# Reading the interface of a GrdX minibinder

Target, the GrdX protein of Fretibacterium (possibly a single domain): MKNNTVLVSNNEELCQRVREGRFVKGSSLDVLLSVRNSVHLGSHLLTHPLCGNLRPYQQPFRSVLIREFPGELVDLDSLSMIENAVAVYKSCEGRLLFPEDLETHRRADYAFIDGELMRESLERYGLLSASAVLVPAPLHSLSKGGDSQ

Starting design, a minibinder of 92 residues: SLEEEIEKLVEKIEKFAKSIDSYTKEENEKILKEFIKELKDILEAYGLDPDYVVDLKRLLKSVAKTGDPKAFKRLANYLMDILREILKEFEE

Predicted complex (target, then binder):
């Protein structure tokens, strides 16, 4: 299977900068639910879904690296980690920051911070390099998660 | 009180962020490093996990490599948001 490492994120700017970005329109919880679906289809977590945050509501963006294995059995370690992360975020659902509710400059600041927190992992798994930063993200993948024309 | 320490640190960071262009890259990094240390002390005093500071130190190194003064300001804003969220937990 060719190039099965994917970034799953509601950080559109970051998804556009990386080689394999899957944009999820919505909240940080929506990202985790999408990742959970992928884990049930055999994907493995490459990063901890709670990585980089002291509390879920301190960062409106959530970025998770996965390795997809279509047709494989569910990875129980990944399942355990993602179910715990979903439970944590659901317990804070009323306090979650939503990217669309933030001022443009605040949203941009949070998106930058999310990207910098993920940089080492993105480089390690080959999704971010000097040349990859110039490649436009596939905006067409946005239609899967919601609003499309 | 610990709440007063948080508020005082937020004020220091806010003043720094407003004056970001008055400092060199090296000064910005040093000042932010000191803020992260103060944050660590606050987390420990609260019984919160200070290992989050390891991620903040890595973030500061990544930001410093950009050479962009606006990146330092973005990190300062992020630290203030962390502190404000901690402060909200006292109000509950």
């Amino acid at each position: 299977m060719k190039n099965n490492t994917v970034l799953v994120s509601n950080n559109e700017e970051l998804c556009q900068r990386v080689r394999e970005g899957r944009f999820v329109k919505g909240s940080s919880l929506d990202v985790l639910l999408s990742v959970r679906n992928s884990v049930h289809l055999g994907s493995h977590l490459l990063t901890h879904p709670l990585c980089g945050n002291l509390r879920p509501y301190q960062q409106p963006f959530r970025s998770v690296l996965i390795r997809e294995f279509p047709g494989e059995l569910v990875d129980l370690d990944s399942l355990s980690m993602i179910e715990n992360a979903v439970a944590v975020y659901k317990s804070c659902e009323g306090r979650l920051l939503f990217p669309e509710d933030l001022e443009t400059h605040r949203r941009a600041d949070y998106a930058f911070i999310d990207g910098e927190l993920m940089r080492e992992s993105l480089e390690r798994y080959g999704l971010l390099s000097a040349s990859a930063v110039l490649v436009p993200a596939p905006l067409h993948s946005l239609s899967k998660g919601g609003d499309s024309q | 009180s610990l709440e007063e320490e948080i508020e005082k640190l937020v004020e220091k960071i806010e003043k720094f962020a407003k004056s970001i262009d008055s400092y060199t890259k090296e000064e910005n990094e040093k000042i932010l490093k000191e803020f992260i240390k103060e944050l660590k002390d606050i987390l420990e005093a609260y019984g919160l996990d200070p290992d989050y500071v390891v991620d903040l130190k890595r973030l500061l190194k990544s930001v410093a490599k950009t050479g962009d003064p606006k990146a330092f300001k973005r990190l300062a804003n992020y630290l203030m948001d962390i502190l404000r969220e901690i402060l909200k937990e006292f109000e509950e």

The target's site includes helical residues that are nonpolar or aromatic (Tyr57, Tyr110, Phe112, Ile113, Leu117) and others that are polar or charged (Gln58, Arg95, Arg106, Asp109, Glu116, Glu120). Loops contribute Gly52 to Arg55, Val135 and Pro136. The binder faces this surface with helices 3 and 4.

All structures and binding changes here come from computation, and none has been checked by experiment. Each design is made from, and compared with, the best one so far, called the parent.

## 1. p.Tyr52Trp, p.Arg58Val and p.Glu89Tyr

In binder helix 3, Tyr52 lies against the target's Gly52, Asn53 and Leu54, hydrogen bonding to the Gly52 backbone, while Arg58 pairs with target Glu120. In helix 4, Glu89 forms a salt bridge with target Arg55 and a hydrogen bond with target Tyr57. What happens when all three change?

Prediction: The design comes out behind, and the parent stays. Trp52 rests on target Arg55, Val58 has no lasting partner, and Tyr89 leans on target Tyr57. The lost polar bonds may explain this, but no single mutation can be blamed.

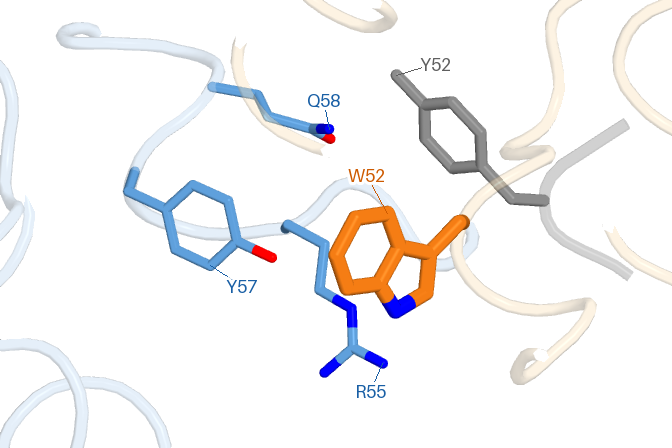
The p.Tyr52Trp site near target Arg55, Tyr57 and Gln58, with the parent overlaid on the new pose; old side chains are gray, new ones orange and target residues blue. In every panel, a dashed line is a polar contact in that particular model; the text goes by what most predictions agree on, which may be fewer bonds.

## 2. p.Tyr78Gln

Binder Tyr78, in helix 4, packs against the target's Tyr110 and Ile113. How does glutamine fare here?

Prediction: A large loss is computed, so the parent is kept. The binder no longer settles into a reliable position. A polar amide is probably a poor substitute for a broad ring on this hydrophobic patch.

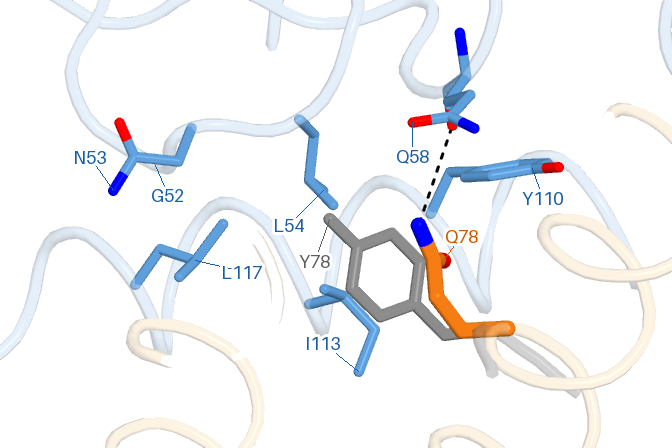
The p.Tyr78Gln site with target Leu54, Gln58, Tyr110 and Ile113.

## 3. p.Arg74Tyr

Binder Arg74, in helix 4, lies along target Asp109 and Phe112 and forms a salt bridge with the aspartate. What does an aromatic ring do in its place?

Prediction: This design falls far behind and is dropped. Tyr74 touches the same residues without the salt bridge, and binder Asp81 stops packing on target Tyr110. Besides lacking the charge, a rigid ring may fit less well than a flexible chain.

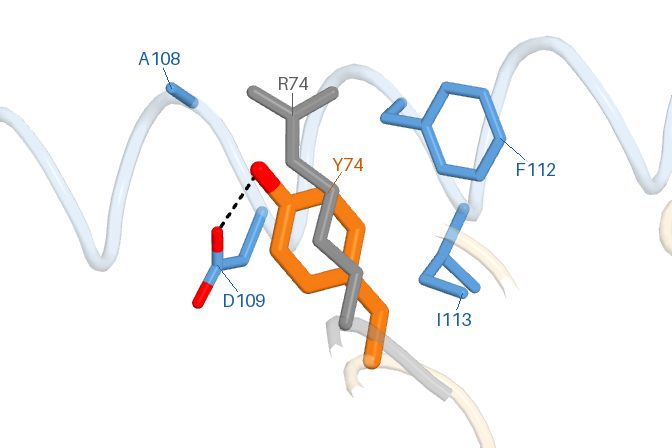
The p.Arg74Tyr site with target Ala108, Asp109, Phe112 and Ile113.

## 4. p.Glu89Lys

Binder Glu89 bonds to the target's Arg55 and Tyr57. What follows from reversing its charge?

Prediction: The mutation is computed to be unfavorable and is not kept. Lys89 contacts target Arg55 but makes neither bond. Binder Tyr78 gains contact with target Leu54, while binder Asp81 loses its packing on target Tyr110. The nearby arginine likely prefers an acidic partner.

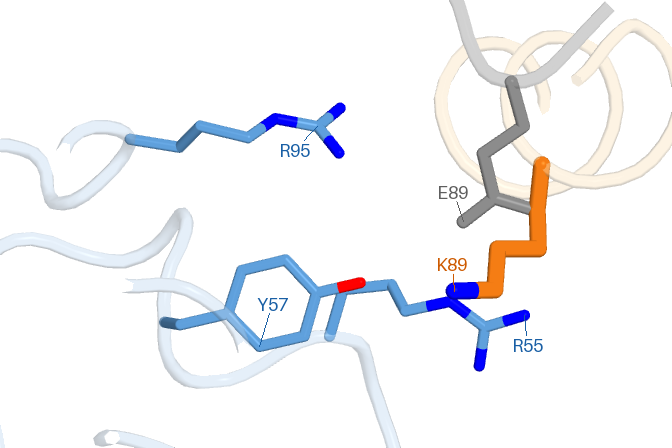
The p.Glu89Lys site with target Arg55, Tyr57 and Arg95.

## 5. p.Tyr52Leu

Binder Tyr52 covers the target loop from Gly52 to Leu54 and hydrogen bonds to its backbone. How does a smaller, purely hydrocarbon side chain compare?

Prediction: It comes out ahead and becomes the parent. Leu52 only grazes target Asn53, but the binder shifts. Its Asp51 now packs on that asparagine, and its Asp55 hydrogen bonds to both the Asn53 side chain and backbone. Removing the ring seems to let these neighbors engage the loop.

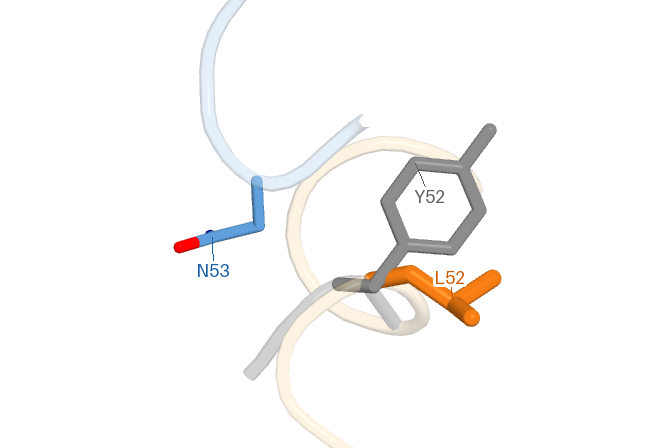
The p.Tyr52Leu site beside target Asn53, with the previous parent overlaid on the new pose.

## 6. p.Leu59Arg, p.Ser62Asp and p.Glu89Val

In binder helix 3, Leu59 packs on target Ile113, Glu116 and Leu117, and Ser62 hydrogen bonds to Glu116. Binder Glu89 bonds to target Tyr57 and, in this parent, Arg95. What is the combined effect?

Prediction: The result is a large predicted loss, with no dependable binding pose, and the parent stands. Arginine brings charge to a hydrophobic patch, aspartate faces another acid, and valine cannot form a salt bridge. Any of these could contribute.

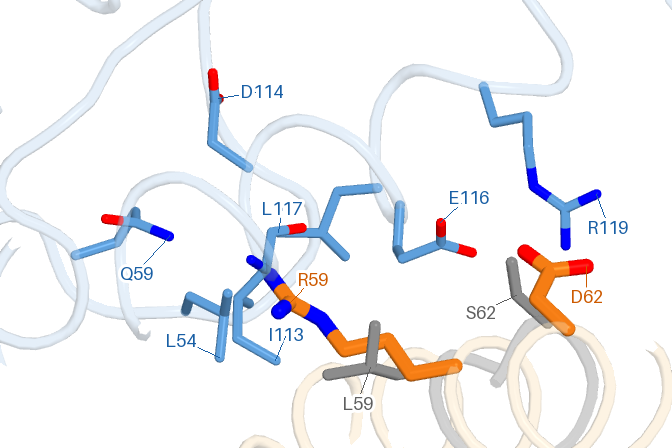
The p.Leu59Arg and p.Ser62Asp sites, overlaid on the parent's pose, near target Ile113, Glu116, Leu117 and Arg119.

## 7. p.Ala71Met

Binder Ala71, early in helix 4, touches target Phe112. How does a longer hydrophobic side chain perform?

Prediction: It lands far behind the parent and is discarded. Met71 still touches Phe112, but the pose moves. Binder Leu52 and Ile82 reach target Leu54, while hydrogen bonds from binder Asn77 to target Asp109 and from binder Tyr78 to the target Gln58 backbone disappear. There is probably too little room for methionine.

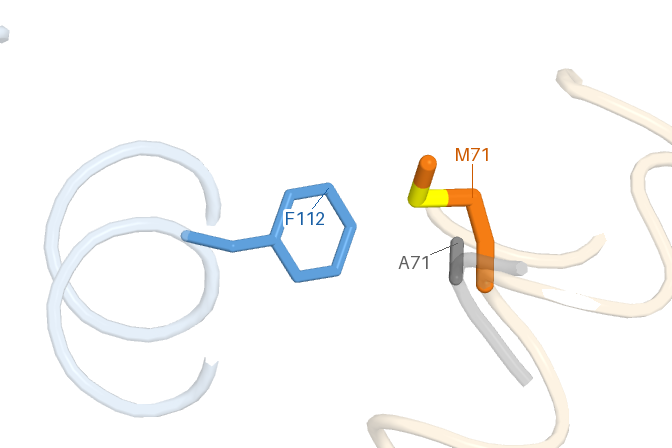
The p.Ala71Met site beside target Phe112.

## 8. p.Gly67Gln

Binder Gly67 sits in the loop between helices 3 and 4, with no persistent target contact. Does adding a side chain matter?

Prediction: The computed outcome is essentially unchanged, so the parent remains. Gln67 also finds no regular partner, which suggests that this position lies outside the working interface.

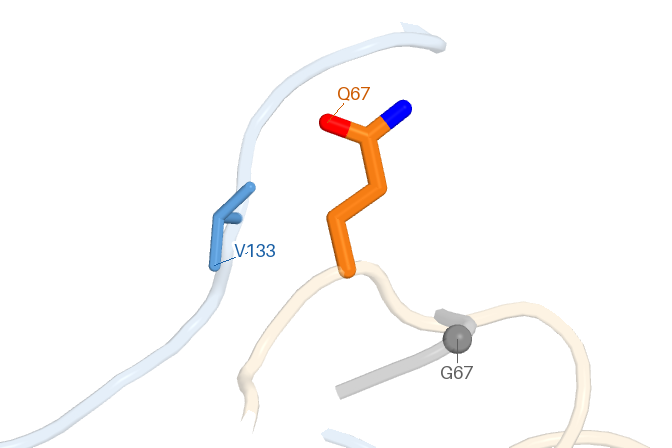
The p.Gly67Gln site and target Val133, with the parent overlaid on the new pose.

## 9. p.Pro69Ile, p.Ala71Trp and p.Tyr78Leu

In binder helix 4, Pro69 has no steady target partner and Ala71 touches target Phe112. Binder Tyr78 packs on target Tyr110 and Ile113 and hydrogen bonds to the target Gln58 backbone. How does this trio fare?

Prediction: The combination is computed to be strongly unfavorable and is set aside. Ile69 stays unengaged, Trp71 spreads over target Phe112, Val135 and Pro136, and Leu78 keeps the packing partners without the hydrogen bond. The binder shifts, losing its side-chain bonds to target Asn53 and Asp109. Crowding at 71 would fit design 7, though the other mutations may share responsibility.

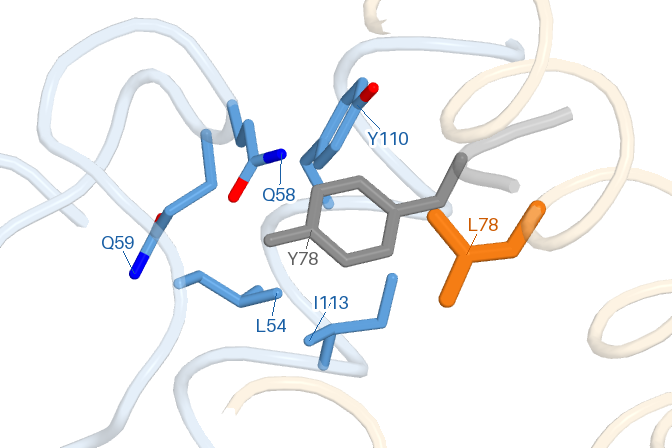
The p.Tyr78Leu site with target Leu54, Gln58, Tyr110 and Ile113.

## 10. p.Tyr78Phe

Binder Tyr78 sets its ring against target Tyr110 and Ile113 and hydrogen bonds to the target Gln58 backbone. What happens without its hydroxyl?

Prediction: A gain is predicted, and this design takes over as parent. Phe78 gives up the hydrogen bond, retains the packing and adds target Leu54. Together with the glutamine and leucine designs, this suggests that the patch favors a large, nonpolar ring.

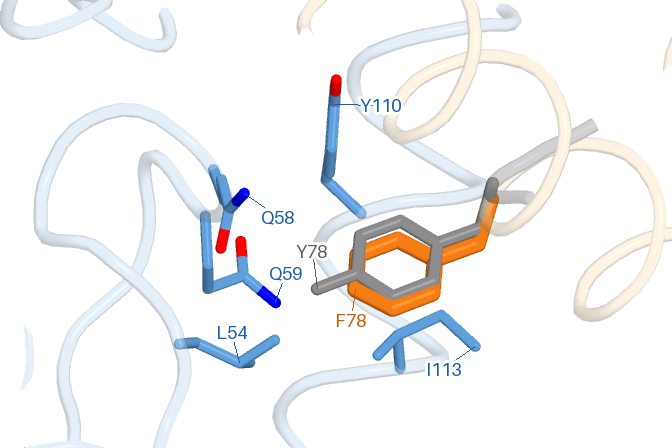
The p.Tyr78Phe site with target Leu54, Gln58, Tyr110 and Ile113.

## 11. p.Asp68Glu

Binder Asp68, in the loop before helix 4, just brushes target Val135. What does a longer acid do?

Prediction: The design finishes level with the parent and is not adopted. Glu68 holds no consistent target contact, so the original touch probably contributes little.

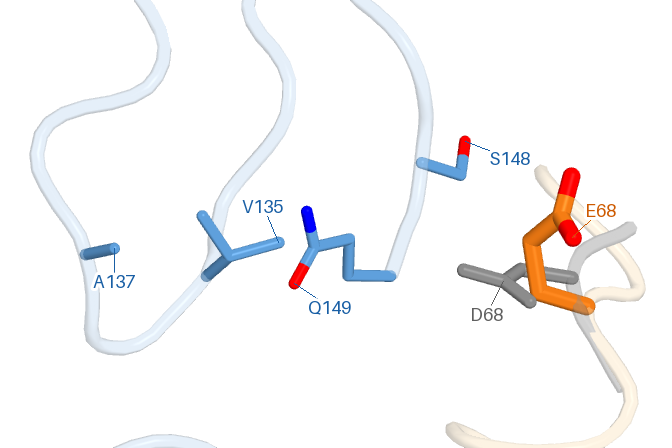
The p.Asp68Glu site with target Val135, Ala137, Ser148 and Gln149.

## 12. p.Glu85Gln

Binder Glu85, in helix 4, rests on target Tyr57 and forms a salt bridge with target Arg95. What is the effect of neutralizing it?

Prediction: There is no clear computed difference, and the parent is retained. Gln85 packs on target Gln58, while binder Glu89 picks up packing on target Tyr57. The salt bridge appears dispensable, or the new contacts offset its loss.

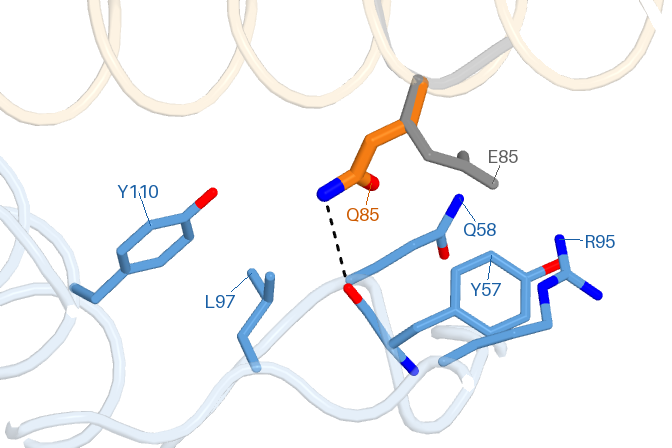
The p.Glu85Gln site with target Tyr57, Gln58 and Arg95.

## 13. p.Ala71Gly, p.Arg74Met and p.Glu85Ser

Binder Ala71 touches target Phe112, and binder Arg74 packs on Phe112 while pairing with target Asp109. Binder Glu85 contacts target Tyr57 and Arg95. How do these three helix 4 mutations work together?

Prediction: They come out ahead, and all three pass into the new parent. Gly71 skims target Phe112 and Val135, Met74 packs on target Asp109, Phe112 and Pro136, and Ser85 hydrogen bonds to target Gln58. The salt bridges from 74 and 85 are gone, as is that between binder Arg58 and target Glu120. A closer nonpolar fit may compensate, but the credit cannot be divided among the mutations.

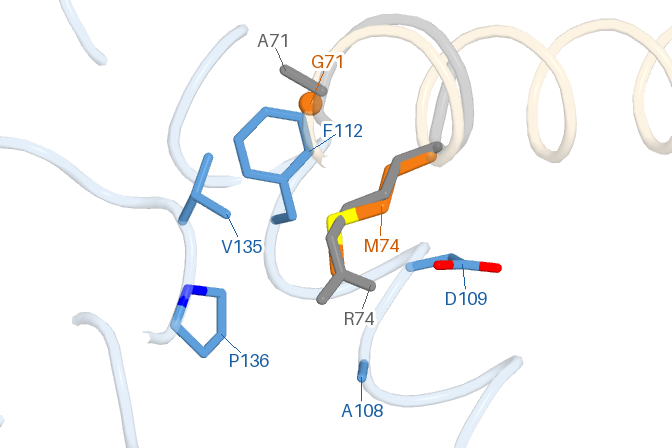
The p.Arg74Met and p.Ala71Gly sites with target Asp109, Phe112, Val135 and Pro136.

## 14. p.Asn77Lys

Binder Asn77, in helix 4, hydrogen bonds to target Asp109. How does a positive charge compare?

Prediction: Lysine comes out behind, so asparagine stays. Lys77 does form a salt bridge with Asp109, but binder Leu75 loses contact with target Ile113. The short amide may allow closer packing than the long, charged chain.

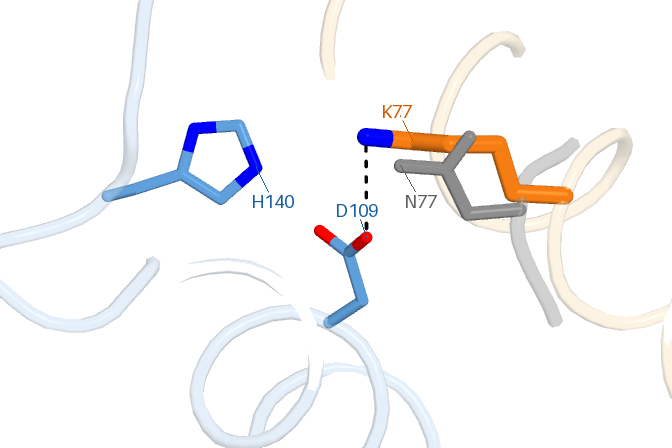
The p.Asn77Lys site with target Asp109 and His140.

## 15. p.Met74Leu

Binder Met74 spans the target's Asp109, Phe112 and Pro136. What changes with a branched hydrophobic residue?

Prediction: A loss is predicted, leaving the parent in place. Leu74 keeps Asp109 and Phe112 but misses Pro136. Binder Leu75 also loses target Ile113, and binder Asn77 loses its bond to target Asp109. Given the tyrosine result too, this position seems to suit a long, flexible, unbranched chain.

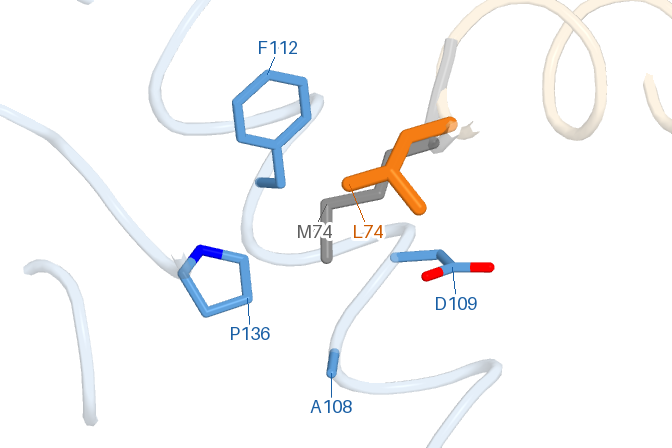
The p.Met74Leu site with target Ala108, Asp109, Phe112 and Pro136.

## 16. p.Lys70Phe

Binder Lys70, near the start of helix 4, lies on target Val135 and hydrogen bonds to the target Pro136 backbone. How does phenylalanine do here?

Prediction: The two designs roughly tie, and the parent is kept. Phe70 packs on target Val135, Pro136 and Leu139, which may simply balance the lost hydrogen bond.

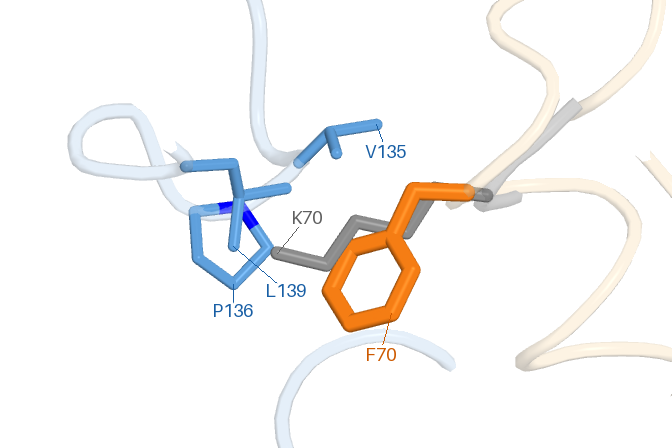
The p.Lys70Phe site with target Val135, Pro136 and Leu139.

## What the predictions favor

Design 13 is the best overall and finishes far ahead of the start in the prediction, with a confidently modelled interface. It carries p.Tyr52Leu, p.Ala71Gly, p.Arg74Met, p.Tyr78Phe and p.Glu85Ser.

Final sequence: SLEEEIEKLVEKIEKFAKSIDSYTKEENEKILKEFIKELKDILEAYGLDPDLVVDLKRLLKSVAKTGDPKGFKMLANFLMDILRSILKEFEE

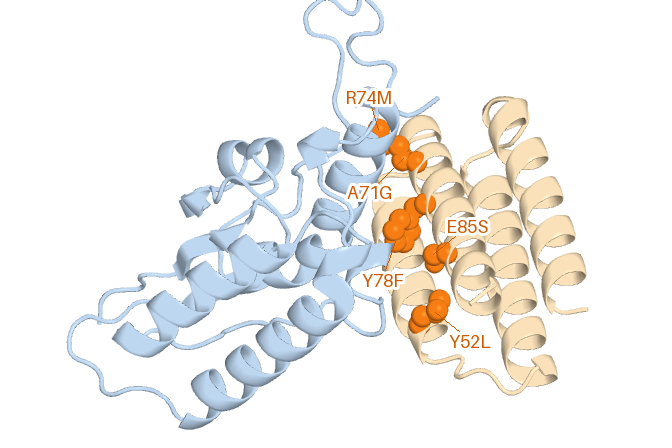
The final complex, with the target pale blue, the binder pale orange and the side chains that differ from the start shown as orange spheres.

The predictions favor a nonpolar center. Binder Phe78 covers target Leu54, Tyr110 and Ile113, and binder Met74 reaches across target Phe112 to Pro136. Binder Leu59 meets target Ile113 and Leu117, though it is never tested alone. Position 71 appears to need a very small residue, and leucine is preferred to tyrosine at 52, apparently letting binder Asp55 bond to target Asn53.

Around this center, the modelled interface keeps short polar side chains, with binder Asn77 on target Asp109 and binder Ser62 on target Glu116. Binder acids meet target arginines, Asp81 with Arg106 and Glu89 with Arg55. Binder positions 67, 68, 70 and 85 tolerate the substitutions tried.

The predictions argue against bulk at 71, a polar amide at 78, a ring or branch at 74, and lysine at 77 or 89. An added contact or salt bridge offers no assurance of a predicted gain when it disturbs the fit of neighboring residues.